The surface that the nanobody covered on its target, a MoaD/ThiS family protein from Methanomicrobia, combined hydrophobic strand residues with neighbouring loops, a helix arginine and the C-terminal tail.

Target sequence: MKRSRKMKVTVKTFATLRQFIDKESRVDVEPGTTTGKLLEMLVAAHPGLRNELFDETGELHKYVNILKNGRNIHFIEGLETVLEEDDLIAIFPPSGGG

Starting nanobody: EVQLVESGGGLVQPGGSLRLSCAASGFTFDIVYESWVRQAPGKGLEWVADINHDSGNKYYVDSVKGRFTISRDNAKKSLYLQMNSLRAEDTAVYYCARLEVDEEKDEVRNHRGQGTLVTVSS

The two are predicted to dock like this:
């Protein structure tokens, strides 16, 4: 199971997300891992993130912004965006709880 | 607090041009990211163009590359979208959106205006 090399990405978080996960983390991922899979991995490691990132239906909150190297993933393939070695993934929560 | 107001929409013939503006009122945090998002009749949201404030890098959806230009006046904190060579499929309500951060307070704000209608028709 070590035939393929794992990649590393850096995850930066902001605001209320920092209550549940360090503001900056290096994360090992398999080649081909998508942004959506990364979020699932982060929620699995830090369960408090679930409600910050996903709504009651399991969809990503409308105002959660995810930037891959400064580019909003909406301009790529959204949650299906494939991660690359040394990517910087910045995750911003929705504006407040209201 | 902060309100975003889009303007500059209207009725234009194919091949024409429009310039959309987005102005903000109220206090702002540090701006990280701004974008134009559109919604065509009966369709979902489509991110059209964005600008990252740290790098100044701009990105566009493929269907508007070469025709639309996003820009910003930092002194006025205003965002613009220059739309040239307009096509019928560009018909939509256009919204500006802004992501702001206050690092000292660990706060994030996401704003979207009420939109401005662009209709491209003969």

Numbering ran sequentially along each chain, without an antibody scheme. Initially, the binder's CDR3 lay over target F14, F92 and P93, CDR1 met L67 and N72, and CDR2 and the framework covered the target loop from G70 to F75. Each variant was built on and compared with the incumbent, the best design so far. All structures and changes in binding were computed, and none was confirmed experimentally.

## Variant 1

Checked in silico, V108M+R109L+N110D in CDR3 looked like a downgrade. M108 lost contact with target A15, while position 109 stayed peripheral. D110 lost the hydrogen bonds to target Y63, N65 and P93, plausibly because aspartate lacks asparagine's donor group.

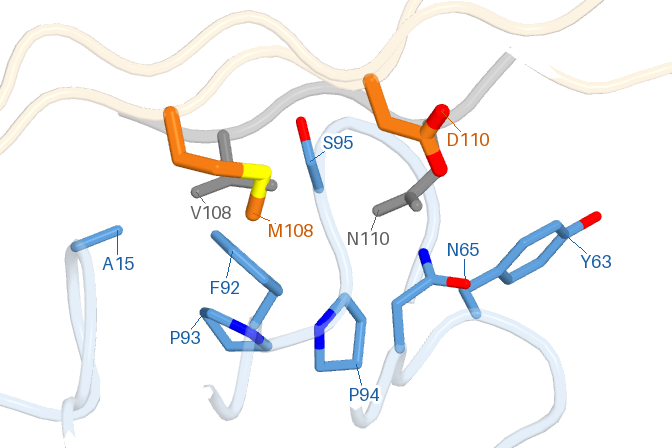
V108M+N110D near target Y63, N65 and F92, with old side chains gray, new ones orange and target residues blue. Each close-up shows one of several predicted models, with close polar atoms joined by dashes; the description keeps to bonds found in a majority of the models.

## Variant 2

Y33F+N52Q+N110H, spanning all three CDRs, was predicted to favor binding and became the incumbent. Lacking a hydroxyl, F33 lost the hydrogen bond to target N72 and rested against N65 and L67. Q52 touched target G70 without bonding, H110 made only glancing contacts, and binder E103 lost its salt bridge to target R18. These losses did not readily explain the gain.

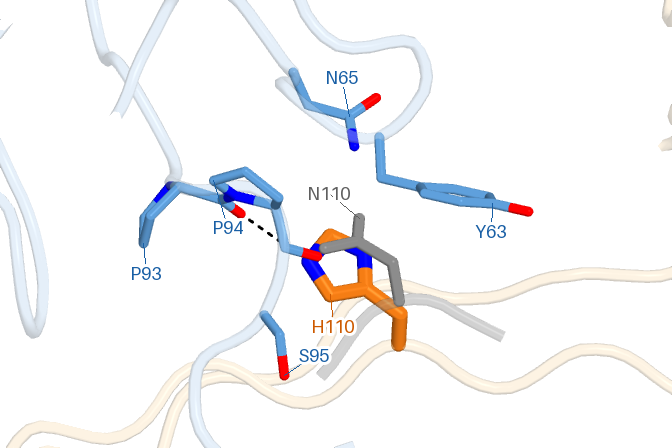
N110H near target Y63, N65 and S95.

## Variant 3

Y59E+V101I+V108W was expected to weaken binding greatly, and no reliable pose emerged. In the incumbent, CDR2's Y59 lay against target R71 and F75, and both valines against F14 and F92, where larger side chains may not have fitted together.

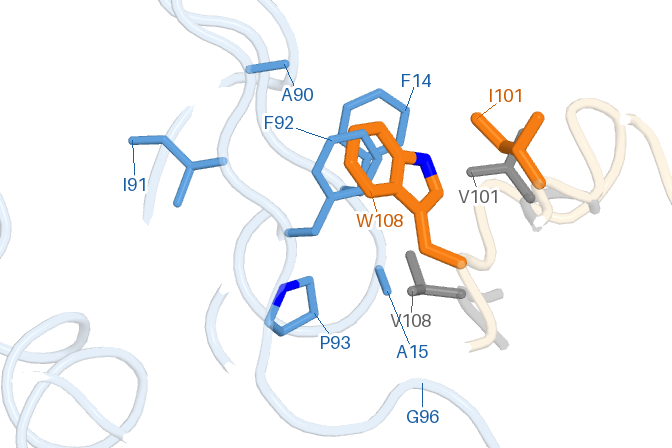
V108W+V101I overlaid on the incumbent's pose near target F14 and F92.

## Variant 4

With Y59L+L99D+V108A, predicted binding was sharply diminished, and the binder could not be placed confidently. L99 in CDR3 had contacted target N65 and F92. Putting a charge there while shortening V108 probably undermined the hydrophobic cover.

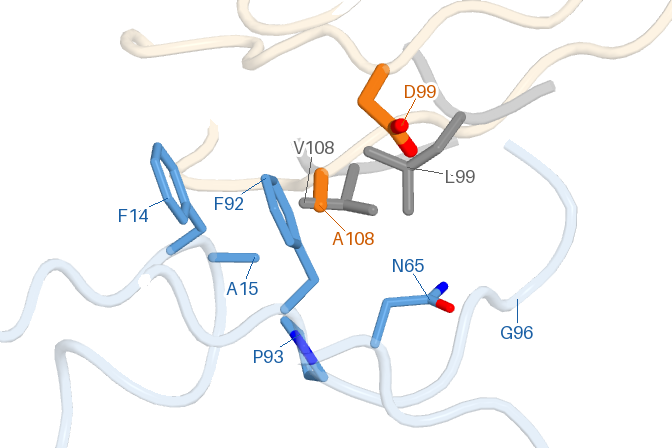
V108A+L99D near target F14, N65 and F92.

## Variant 5

The F33Y+Q52N+H53W form performed far worse than the incumbent in the model. Y33 hydrogen-bonded to target N65 and N72, N52 bonded to the G70 backbone, and binder E103 regained its salt bridge. Position 53 made no stable contact before or after. Lost packing, of binder Y59 on target F75 and binder L99 on target N65, may have outweighed the added bonds.

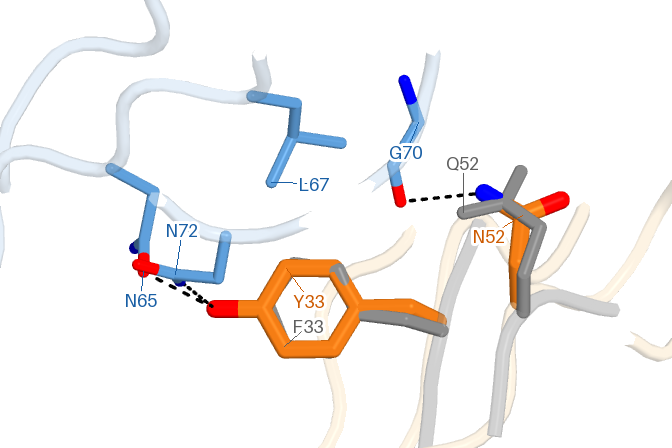
F33Y+Q52N near target N65, G70 and N72.

## Variant 6

In silico, Y59R+V108L+H110V looked like a severe downgrade. H110 had only grazed the target, whereas Y59 had lain against target R71, which another arginine might repel. Without a dependable pose, this remained conjecture.

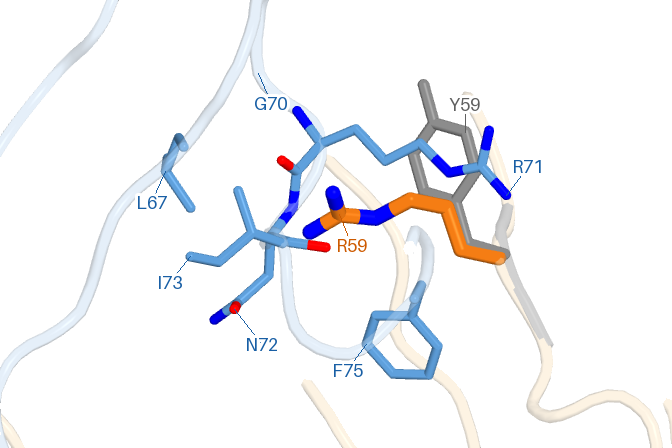
Y59R overlaid on the incumbent's pose near target R71 and F75.

## Variant 7

D50Q+E103V+V108I was computed to disfavor binding. Q50 in CDR2 kept target F75 and added hydrogen bonds to the G70 and N72 backbones. However, I108 exchanged target F14 for P93, and V103 lost a slight F14 contact, so uncovering that ring may have been costly.

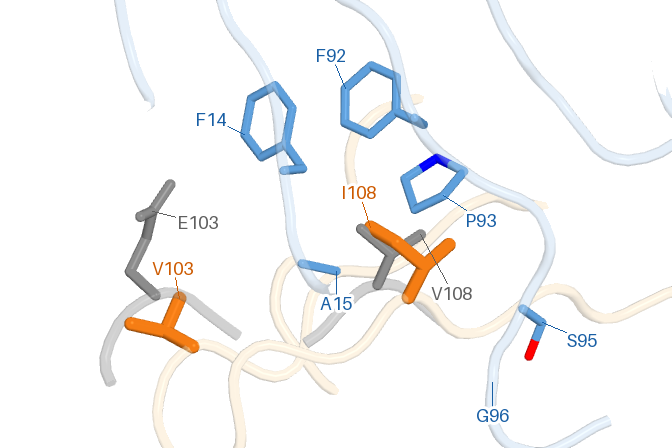
V108I+E103V near target F14, F92 and P93.

## Variant 8

F33Q+D50V+Q52T was expected to weaken binding substantially. Q33 replaced aromatic packing on target N65 and L67 with a hydrogen bond to N65, T52 scarcely reached target G70, and V50 retained F75. A new salt bridge from binder E103 to target K12 apparently did not compensate.

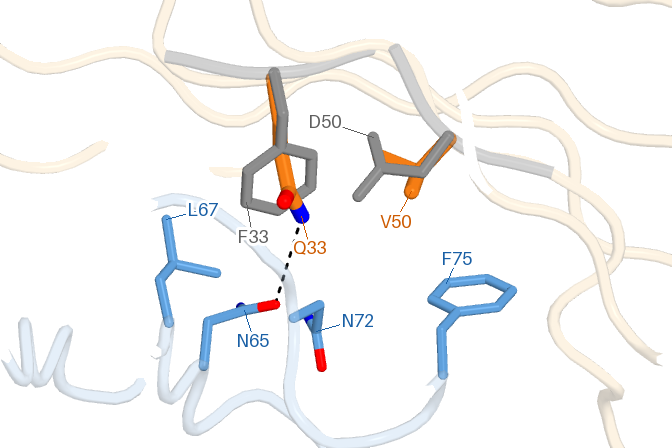
F33Q+D50V near target N65, L67 and F75.

## Variant 9

Y59A+E107I+V108L greatly diminished modelled binding. A59 kept target F75 but lost R71, I107 lost a marginal contact, and L108 traded target F14 for A15 and P93. Binder L99 also left target N65. Reduced cover of R71 and F14 was a plausible cause.

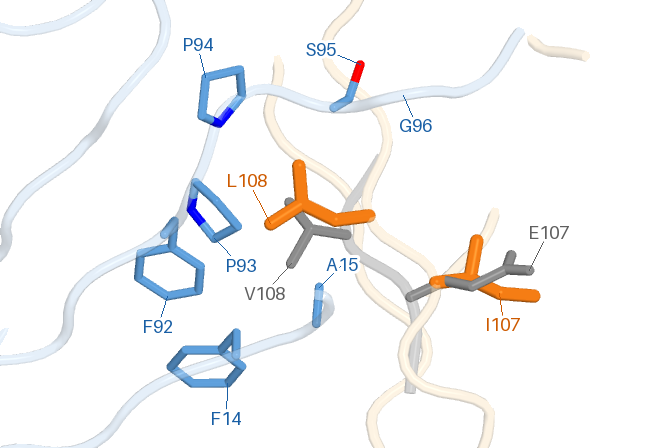
V108L+E107I near target F14, A15 and F92.

## Variant 10

The V101Y form was predicted to outperform the incumbent and replaced it. Valine had touched target F14 and F92, whereas tyrosine engaged only F14. This isolated substitution suggested that a broad aromatic side chain suited the F14 ring better than a small branched one.

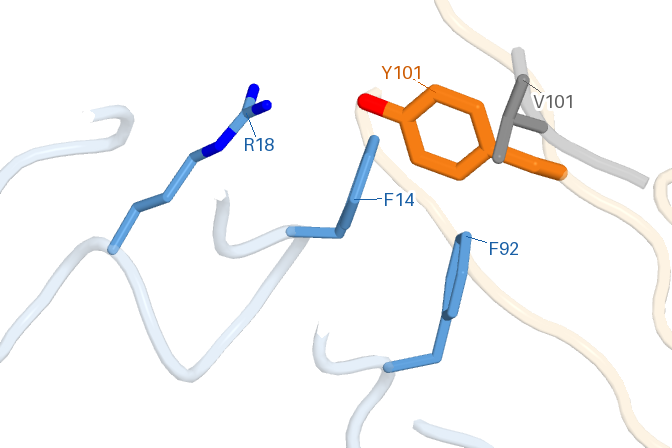
V101Y near target F14, R18 and F92.

## Variant 11

Checked alone in silico, Y59E looked like a downgrade. Glutamate still contacted target R71 and F75 and added a salt bridge to R71, while binder K65 no longer sat near that like charge. The ion pair perhaps failed to repay losing the ring and desolvating a carboxylate.

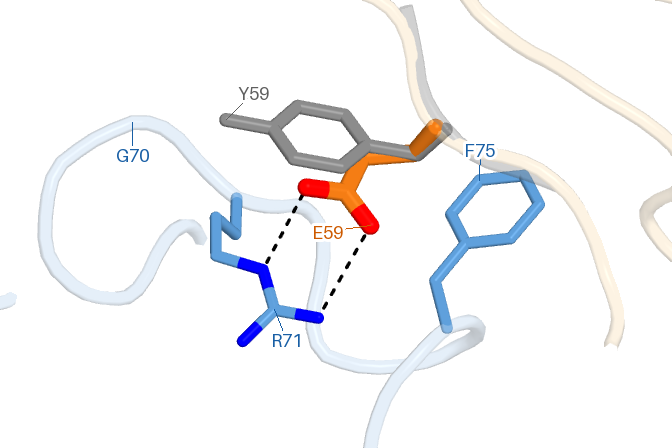
Y59E near target R71 and F75.

## Variant 12

H110N had a roughly neutral influence on predicted binding and was not retained. Asparagine preserved the contact with target Y63 and added hydrogen bonds to N65, P94 and S95. Elsewhere, binder W47 lost a hydrogen bond to target H74, so gains and losses may have balanced.

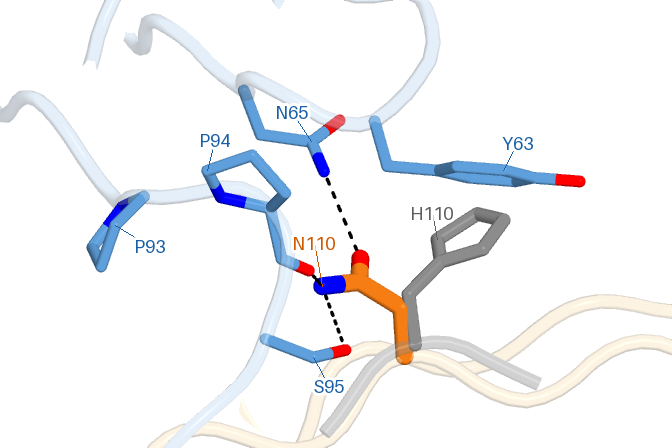
H110N near target Y63, N65, P94 and S95.

## Variant 13

Y59F+D106G+R109G was expected to weaken binding markedly. F59 kept tyrosine's packing partners, but G106 lost the salt bridge to target R18, and G109 lost contact with target G97. The glycines may also have made CDR3 too flexible.

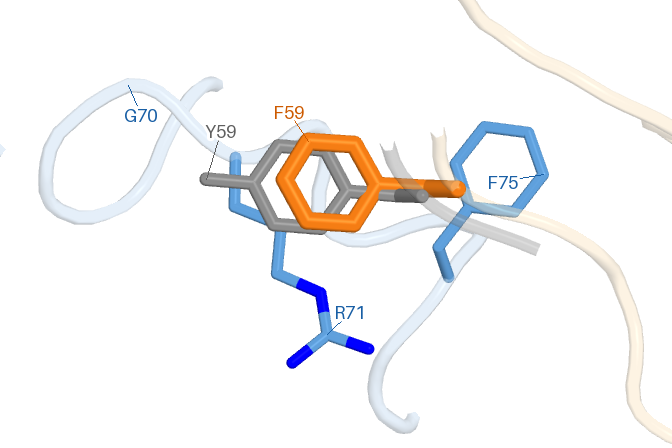
Y59F near target R71 and F75.

## Variant 14

F33T+Q52N+H110N enhanced computed binding and became the incumbent. T33 only brushed target L67, where phenylalanine had packed. N52 recovered its hydrogen bond to the target's G70 backbone, and N110 bonded to target Y63, N65 and S95. Since H110N alone had been neutral, the gain probably required one or both of the other substitutions. A smaller residue 33 may have let the asparagines settle.

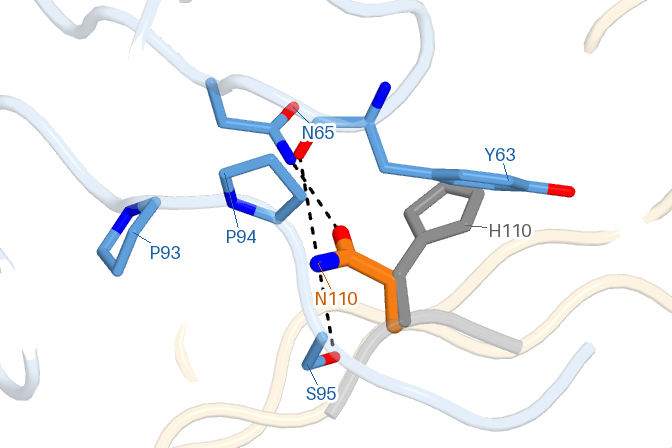
H110N near target Y63, N65 and S95.

## Variant 15

The N52D+Y59S+Y101L form was predicted to perform far below the incumbent. D52 lost the bond to target G70, S59 hydrogen-bonded to target R71 instead of packing against it, and L101 still met F14. Binder V32 and N110 also lost packing on target F92 and Y63, respectively. Removing a donor and two rings together probably loosened the fit.

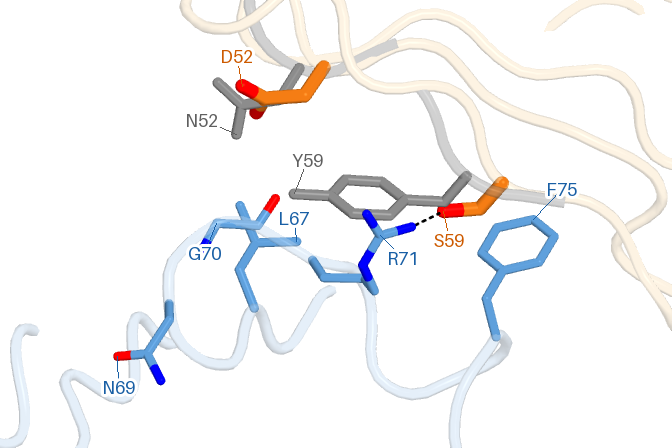
Y59S+N52D near target G70, R71 and F75.

## Variant 16

In silico, Y59F+L99N+D106I appeared to be a major downgrade and gave no trustworthy pose. Likely liabilities were a polar residue where L99 had covered target F92, and the removal of the charge that had paired with target R18.

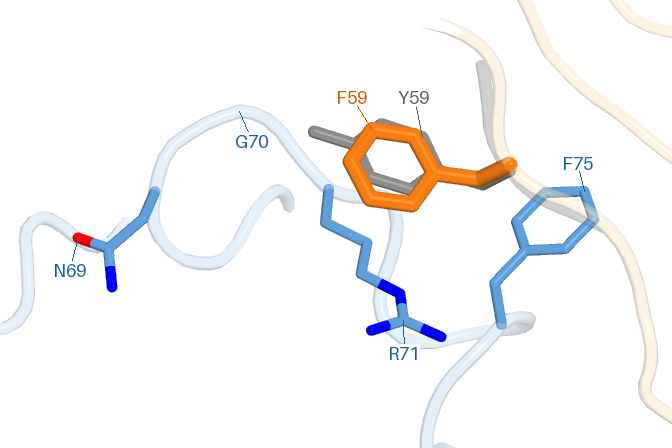
Y59F overlaid on the incumbent's pose near target R71 and F75.

## The resulting design

Variant 14 was the best overall, with predicted binding far better than that of the start. After the reversions at positions 52 and 110, it differed only by Y33T+V101Y.

Final nanobody: EVQLVESGGGLVQPGGSLRLSCAASGFTFDIVTESWVRQAPGKGLEWVADINHDSGNKYYVDSVKGRFTISRDNAKKSLYLQMNSLRAEDTAVYYCARLEYDEEKDEVRNHRGQGTLVTVSS

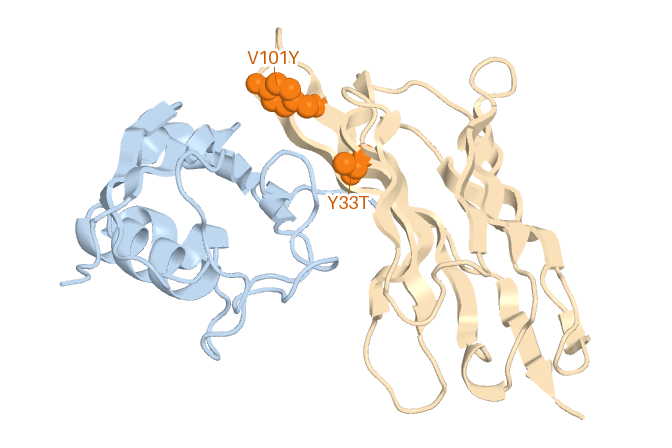
The final complex, with the target pale blue, the binder pale orange and the Y33T+V101Y side chains as orange spheres.

The predictions favored a binder with tyrosine at 101 against target F14 and at 59 against target R71 and F75, both supported by single substitutions. They also favored hydrophobic L99 and compact V108 on target F92, acidic D106 at target R18, and a small T33 alongside the amides N52, for target G70, and N110, for target Y63, N65 and S95. These latter preferences were less certain because they rested on combined substitutions. Binder V32 on target F92 and W47 on target H74 and F75 were never varied.

The changes to avoid, by the same predictions, were polar residues at 99 and replacements of binder D50, Y59, D106 or V108, all of which appeared only in poorer variants. Extra hydrogen bonds or salt bridges were no dependable substitute for well-fitted packing.